Scientist: The target is a DHHA1 domain-containing protein from Poales, possibly just one domain of it: MWWCHQGLPIMVFSTDEASNKAVIYAGVPADAPNGFKVLDWLTPSIAPLKGKGGGGKNGLAQGQGSDASRVKEAMELATQIASMKLS

The starting binder is a nanobody: EVQLVESGGGLVQAGGSLRLSCVASGINLGSNVMAWYRQPPGNERDWVATIYERATTVADSVKGRFTVSRDNAKNTLYLQMNSLEPEDTATYYCWDQTNDIWGQGTLVTVSS

In silico complex, binder last:
Amino acid sequence: MWWCHQGLPIMVFSTDEASNKAVIYAGVPADAPNGFKVLDWLTPSIAPLKGKGGGGKNGLAQGQGSDASRVKEAMELATQIASMKLS
Amino acid sequence: EVQLVESGGGLVQAGGSLRLSCVASGINLGSNVMAWYRQPPGNERDWVATIYERATTVADSVKGRFTVSRDNAKNTLYLQMNSLEPEDTATYYCWDQTNDIWGQGTLVTVSS
């Protein structure tokens, strides 16, 4: 829904500090620049979370992390990677 | 066949520096997502740094002190650790997230 209005890549982190788990959702528009694939963005971004990417289709991907305390660092890395891929 | 081997750990006094190496065989590191983790005694593994292409990020607790880099000609990932503190004492592991492979670890002990 909010994805459709902006046409921008987005990454959403859902964390549970009690269980120290994170679920990460990423979306990349269908018309994203050549070479910007959602798994190539998600997978490196979640390394600080001890994360691994799951499957992805149609520009959408999901991942999981076992260290929810590192979301800030994961967001920083996600921003750097998006900047590299969009420029 | 694919292996990551850490080295460069040891005993160092607080304020000192060490450079850790992670040499890969069976793969090329150049485009892989690589990370350093550390496991303090009695604790879980904790993220230290990640490098992917030109992008790097380090944990807040080591910003300004640790730098991650790699040398593709030597197929080696590095962690430069400066201004070491006793709290940095841990076994340091390199991780190839792309292939989900860990090294065996190298112990760093920082004495006060």
């Amino acid at each position: 829904m909010w994805w459709c209005h902006q046409g921008l890549p987005i990454m959403v982190f859902s964390t549970d500090e009690a269980s120290n788990k994170a679920v990460i959702y990423a979306g990349v528009p269908a018309d994203a620049p050549n070479g910007f694939k959602v798994l190539d963005w998600l997978t490196p971004s979640i390394a600080p979370l001890k994360g691994k990417g799951g499957g992805g289709k149609n520009g959408l991907a999901q991942g999981q992390g076992s260290d929810a305390s590192r979301v800030k660092e994961a967001m920083e890395l996600a921003t750097q990677i998006a900047s590299m891929k969009l420029s | 066949e694919v292996q990551l081997v850490e080295s460069g750990g040891g005993l160092v006094q607080a304020g000192g520096s060490l450079r850790l190496s992670c040499v890969a065989s069976g793969i090329n590191l150049g485009s892989n997502v690589m990370a350093w983790y550390r496991q303090p005694p009695g604790n879980e593994r904790d993220w230290v740094a990640t490098i992917y292409e030109r992008a790097t990020t380090v944990a807040d607790s080591v910003k300004g002190r640790f730098t991650v880099s790699r040398d593709n000609a030597k197929n080696t990932l590095y962690l430069q650790m400066n201004s070491l503190e006793p709290e940095d004492t841990a076994t340091y592991y390199c991780w190839d997230q792309t292939n989900d492979i860990w090294g065996q670890g190298t112990l760093v002990t920082v004495s006060s």

Numbering runs sequentially along each chain, with no antibody scheme. Where does the nanobody sit?

Colleague: Mainly on two helical stretches of the target, D40 to A47 and K72 to K85, and on nearby loops. The binder's CDR2 covers target P44, L77, I81 and M84, its framework pairs charges with target R70, K72 and E76, and its CDR3 reaches target T43, G51 and K52. All structures and binding outcomes here are predictions, with no measured affinities behind them.

Scientist: Each variant is compared with the parent, the best design so far. What does T50E do in CDR2?

Colleague: It is predicted to be harmless, but no improvement, so it is not kept. Threonine rests against target A47 and L77, while glutamate keeps only L77. Binder Y37 and R45 also lose touch with target K50.

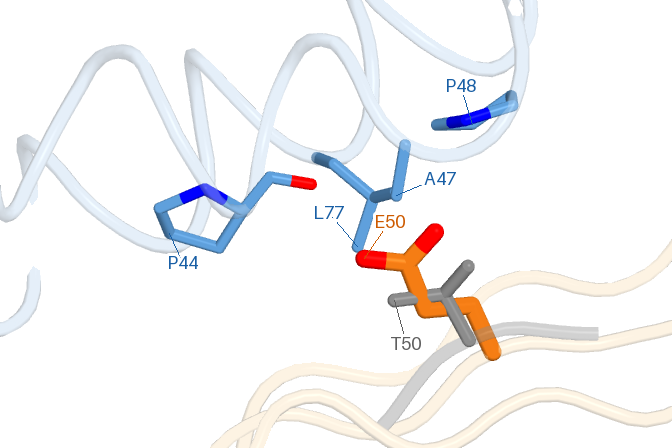
T50E near target P44, A47, P48 and L77, with the old side chain gray, the new one orange and target residues blue. Throughout, dashed lines are the polar contacts of just the one model drawn; some don't hold up in repeat predictions, and the text doesn't count them.

Scientist: And E53Y/A55M/Q97H?

Colleague: That variant is predicted to bind far worse, with no reliable placement on the target. In the parent, binder E53 forms a salt bridge with target K85, A55 touches target Q80, and Q97 hydrogen-bonds to the target backbone. Larger side chains may disrupt these contacts, but no single replacement can be blamed.

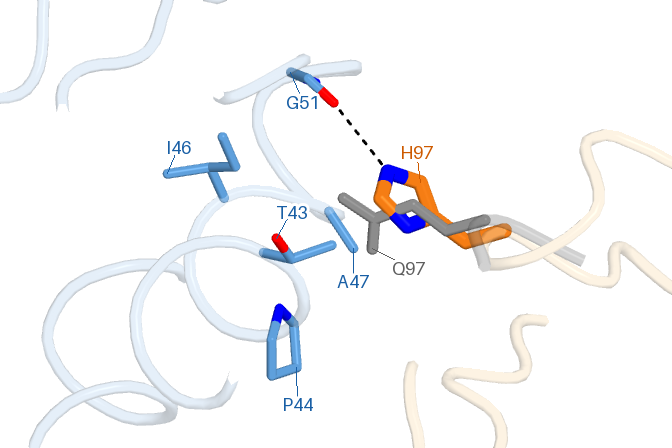
Q97H beside target T43, P44, A47 and G51.

Scientist: What about T50V/Y52L/D100G?

Colleague: The combination is predicted to be very harmful, and its position on the target is uncertain. It alters the binder's contact with target A47 and L77, removes the aromatic ring lying on target P44 and I81, and gives up a salt bridge to target K52. Any of these could matter.

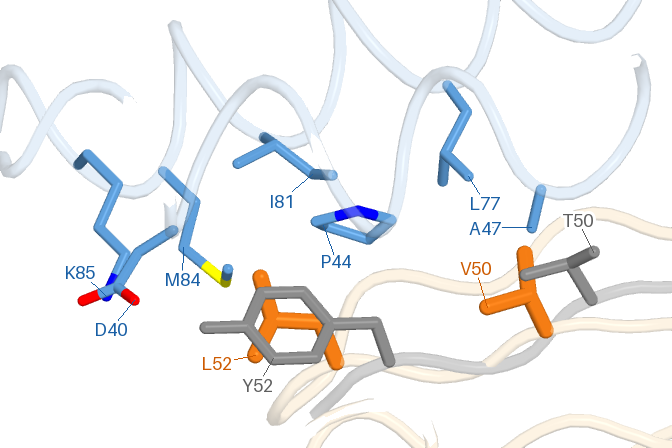
Y52L and T50V near target P44, A47, L77 and I81.

Scientist: How does A55V fare in CDR2?

Colleague: It is predicted to bind better and becomes the parent. Alanine reaches only target Q80, whereas valine also meets I81 and M84, and binder Y52 now leans on target K85. The added methyl groups probably fill space on this hydrophobic helix face. That seems to outweigh losing the hydrogen bond from binder T56 to target Q80 and the salt bridge from binder K63 to target E76.

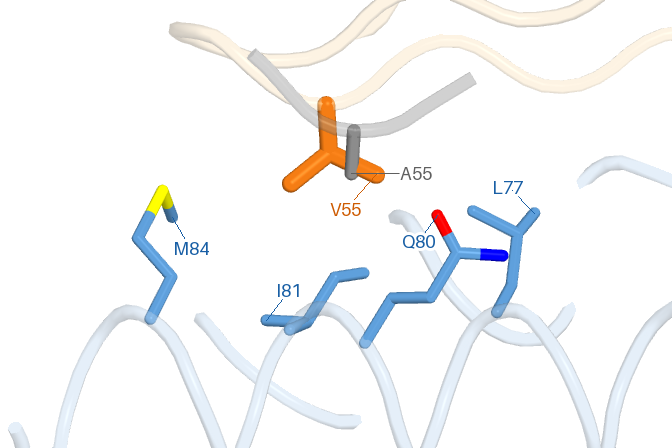
A55V beside target L77, Q80, I81 and M84.

Scientist: What happens with T50D?

Colleague: Predicted binding is far worse, and no dependable complex emerges. Threonine sits against target A47 and L77, both nonpolar. Aspartate may hold its charge too close to them, whereas the longer glutamate has more freedom to point its charge away.

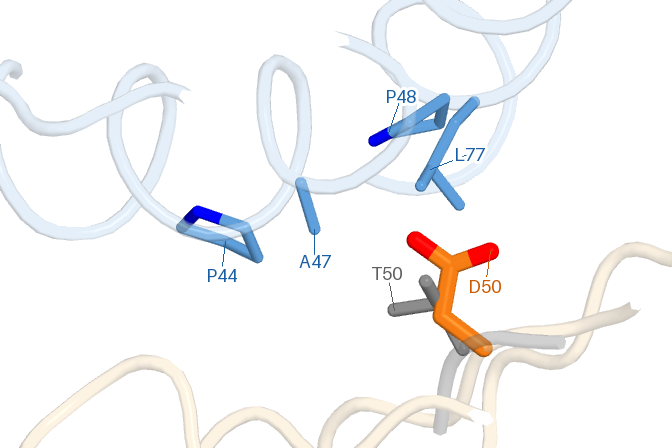
T50D near target P44, A47, P48 and L77.

Scientist: And Q97L, in CDR3?

Colleague: This replacement is predicted to be harmful. Glutamine hydrogen-bonds to the backbone of target T43 and G51 and lies against T43 and A47. Leucine keeps only A47, and binder W95 loses its own contact with that residue. The missing amide is a likely cost in this parent.

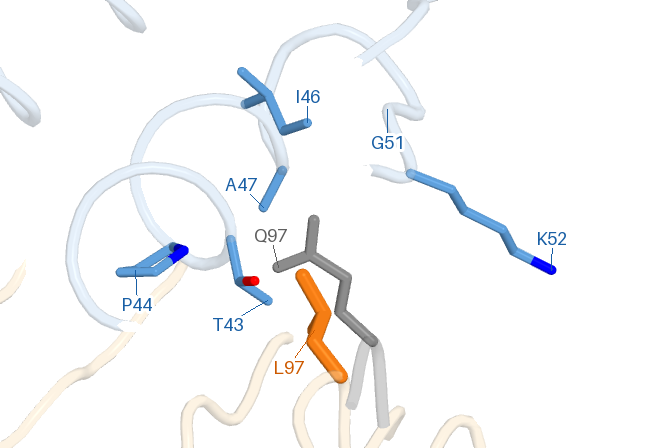
Q97L beside target T43, A47, G51 and K52.

Scientist: How does Q97I compare with the parent?

Colleague: It too is predicted to bind worse. Isoleucine cannot make glutamine's hydrogen bonds and only grazes target T43 and A47. Binder W95 also comes away from target A47 and K50, and binder D100 stops packing against target K52, suggesting a looser CDR3.

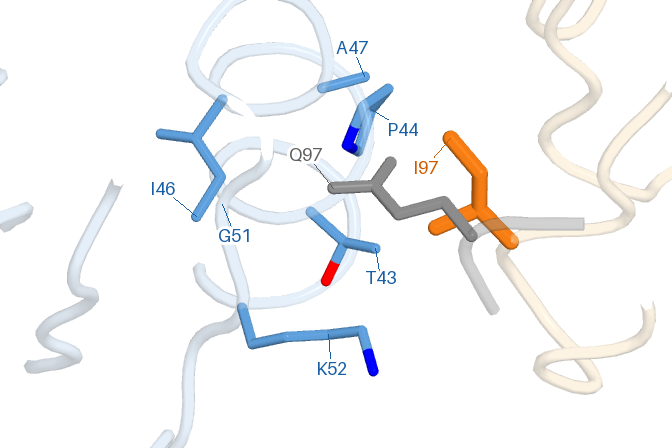
Q97I beside target T43, A47, G51 and K52.

Scientist: What about T57V/Q97L/D100E?

Colleague: Together they are predicted to be helpful, so all are carried forward. Valine, shaped like threonine but nonpolar, keeps target L77 and adds E76. CDR3 loosens: binder L97 only brushes the target, and E100 has no lasting contact where aspartate paired with target K52. Binder Y37 lets go of target A47 and K50. However, binder E44 gains a salt bridge to target K50, and binder R54 gains hydrogen bonds to target S87 and the M84 backbone. The grip seems to shift toward CDR2, though no one replacement can take the credit.

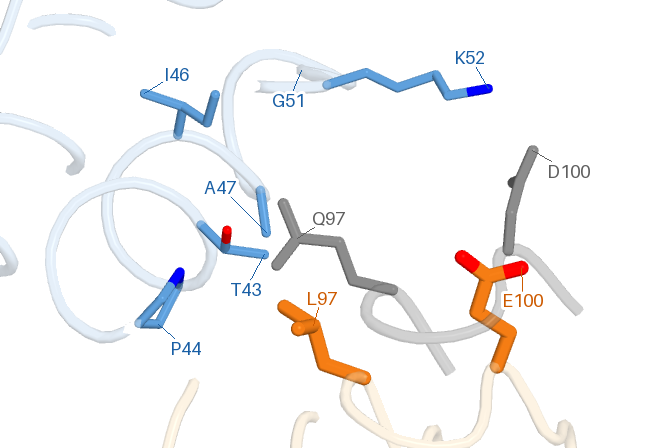
Q97L and D100E near target T43, A47, G51 and K52.

Scientist: What does Y52E do in CDR2?

Colleague: It is predicted to bind far worse. Tyrosine spans target P44, I81, M84 and K85 and hydrogen-bonds to K85. Glutamate forms a salt bridge with that lysine but loses P44. Meanwhile, binder E53 loses its own bridge to K85, and binder R54 and W47 lose hydrogen bonds to target M84 and R70. Apparently a charge pair cannot substitute for a broad ring on this largely nonpolar patch.

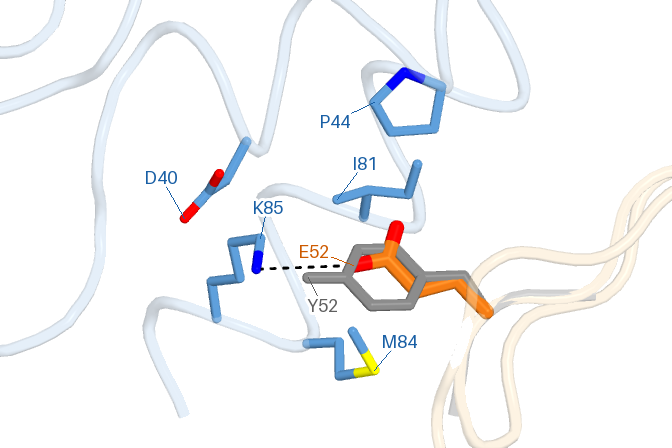
Y52E among target P44, I81, M84 and K85.

Scientist: And T50G/Y52L/A59R?

Colleague: These are predicted to be very harmful together, leaving no trustworthy binding arrangement. Glycine removes the side chain touching target L77, leucine replaces the tyrosine ring, and arginine adds bulk and positive charge where alanine skims target R70 and E73. Their effects cannot be separated.

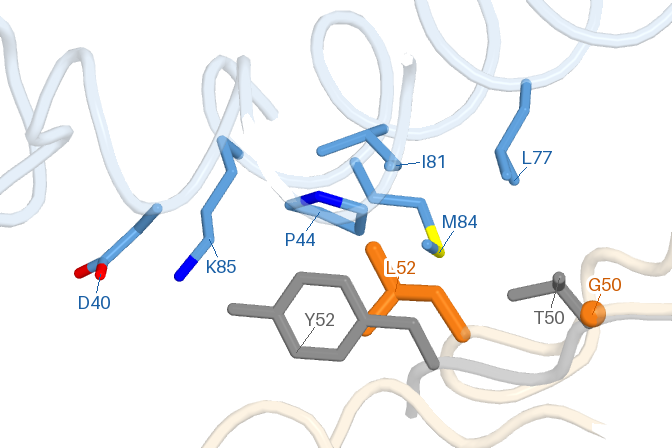
Y52L and T50G near target P44, L77, I81 and M84.

Scientist: What about T56L in CDR2?

Colleague: Predicted binding is essentially unchanged, and the parent stays. Both side chains make only glancing contact with target Q80, so the extra hydrophobic bulk probably has little to rest on. Binder W47 loses its backbone hydrogen bond to target R70 at no evident cost.

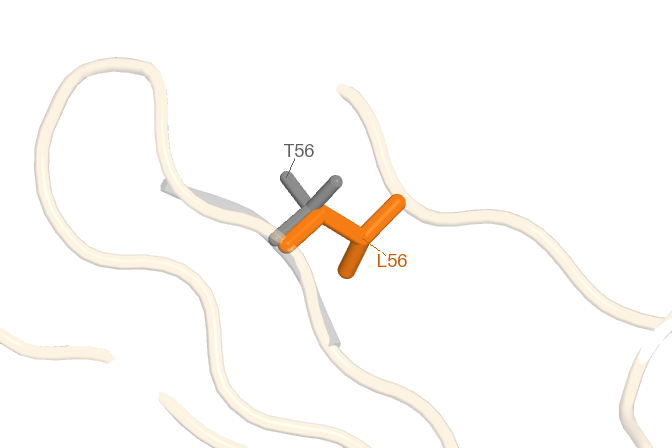
T56L, with no target residue close enough to be drawn.

Scientist: How does Y52T/E53D/V57I fare?

Colleague: The variant is predicted to bind far worse, and in a different orientation. Binder T52 meets target Q80 instead of the patch tyrosine covered. Binder D53 only grazes Q80, giving up target M84 and K85, while I57 contacts target E73 and L77 rather than E76 and L77. Shortening both 52 and 53 may remove what holds CDR2 in place.

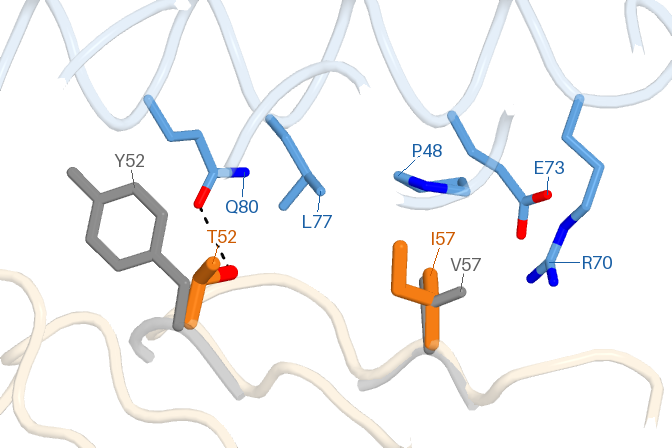
Y52T and V57I near target R70, E73, L77 and Q80, with the old binder laid onto the new pose.

Scientist: And T50V/E53G/R54K?

Colleague: Here too the prediction is much weaker binding, without a well-defined complex. Valine removes the hydroxyl near target L77, and glycine abandons target M84 and K85. Lysine keeps arginine's charge but may not reproduce its hydrogen bonds to target M84 and S87. Which matters most is unclear.

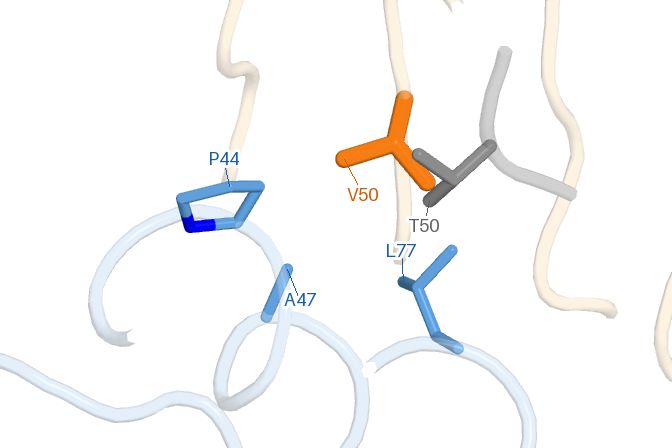
T50V near target P44, A47 and L77.

Scientist: What does T50E do in the current parent?

Colleague: Now it is predicted to be helpful, and it is kept. Glutamate touches target L77 just as threonine does, so the differences lie elsewhere. Binder W47 trades target R70 for A47, V57 gains target E73, and E53 loses its salt bridge to target K85. These shifts do not clearly explain the gain, but the same replacement made no difference in the starting design, so context matters.

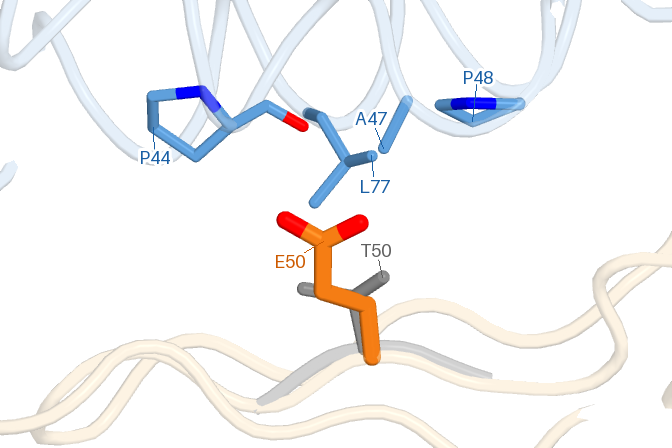
T50E beside target P44, A47, P48 and L77.

Scientist: What about R54I/V57L/E100D?

Colleague: That variant is predicted to bind far worse and has no convincing placement. Isoleucine cannot make arginine's side-chain hydrogen bonds at target M84 and S87, and leucine may crowd the spot where valine meets target E73, E76 and L77. Binder E100 has no stable contact to lose, so I suspect the CDR2 replacements, though neither is isolated.

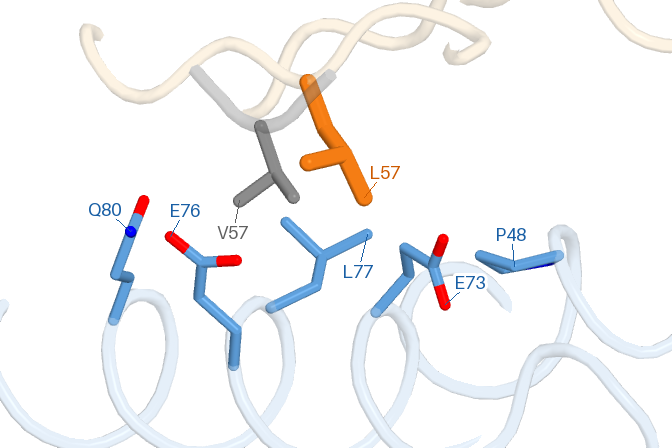
V57L near target E73, E76, L77 and Q80.

Scientist: And E50I?

Colleague: It is predicted to be very harmful. Isoleucine contacts target A47 instead of L77, and binder W47 loses A47, perhaps because it is displaced. Binder E53 regains its bridge to target K85, but binder D60 now sits close to the like charge of target E73. A nonpolar neighborhood does not guarantee that a nonpolar side chain fits.

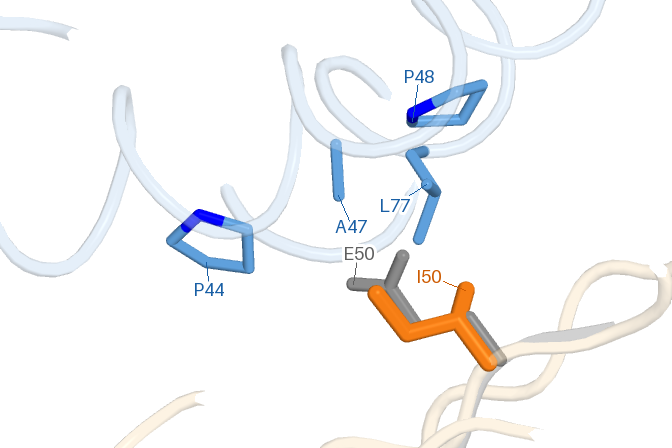
E50I beside target P44, A47, P48 and L77.

Scientist: Which design is best overall?

Colleague: The one carrying T50E/A55V/T57V/Q97L/D100E. It is predicted to bind far better than the start, with a confidently modelled interface: EVQLVESGGGLVQAGGSLRLSCVASGINLGSNVMAWYRQPPGNERDWVAEIYERVTVVADSVKGRFTVSRDNAKNTLYLQMNSLEPEDTATYYCWDLTNEIWGQGTLVTVSS

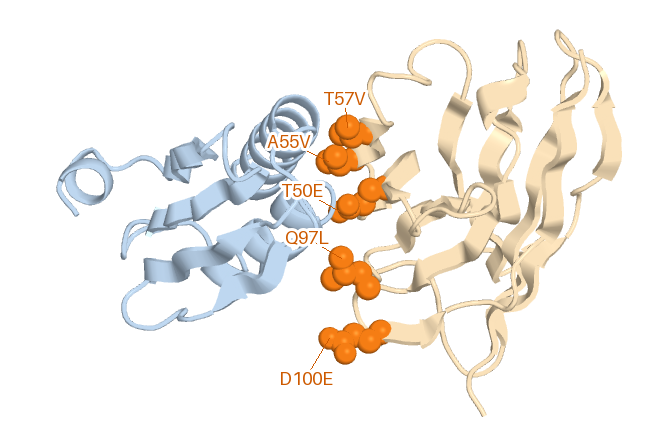
The whole final complex, with the target pale blue, the binder pale orange and side chains that differ from the start as orange spheres.

Scientist: So what does this target want from a binder?

Colleague: The predictions favor a CDR2 fitted closely to the target's hydrophobic surface at P44, L77, I81 and M84. That means tyrosine at binder position 52, valine at 55 and glutamate at 50, though the benefit at 50 depends on context. Valine at 57 and a hydrogen-bonding arginine at 54 belong to the best design but are never varied alone. In the framework, W47 covers target A47, P48 and E73, while binder E44, D46, D60 and K63 pair with target K50, R70, K72 and E76, respectively.

The predictions disfavor aspartate or isoleucine at binder position 50, and every variant lacking tyrosine at 52 fares far worse. They also argue against making 97 nonpolar by itself while its glutamine bonds to the target backbone, and leucine at 56 offers no gain.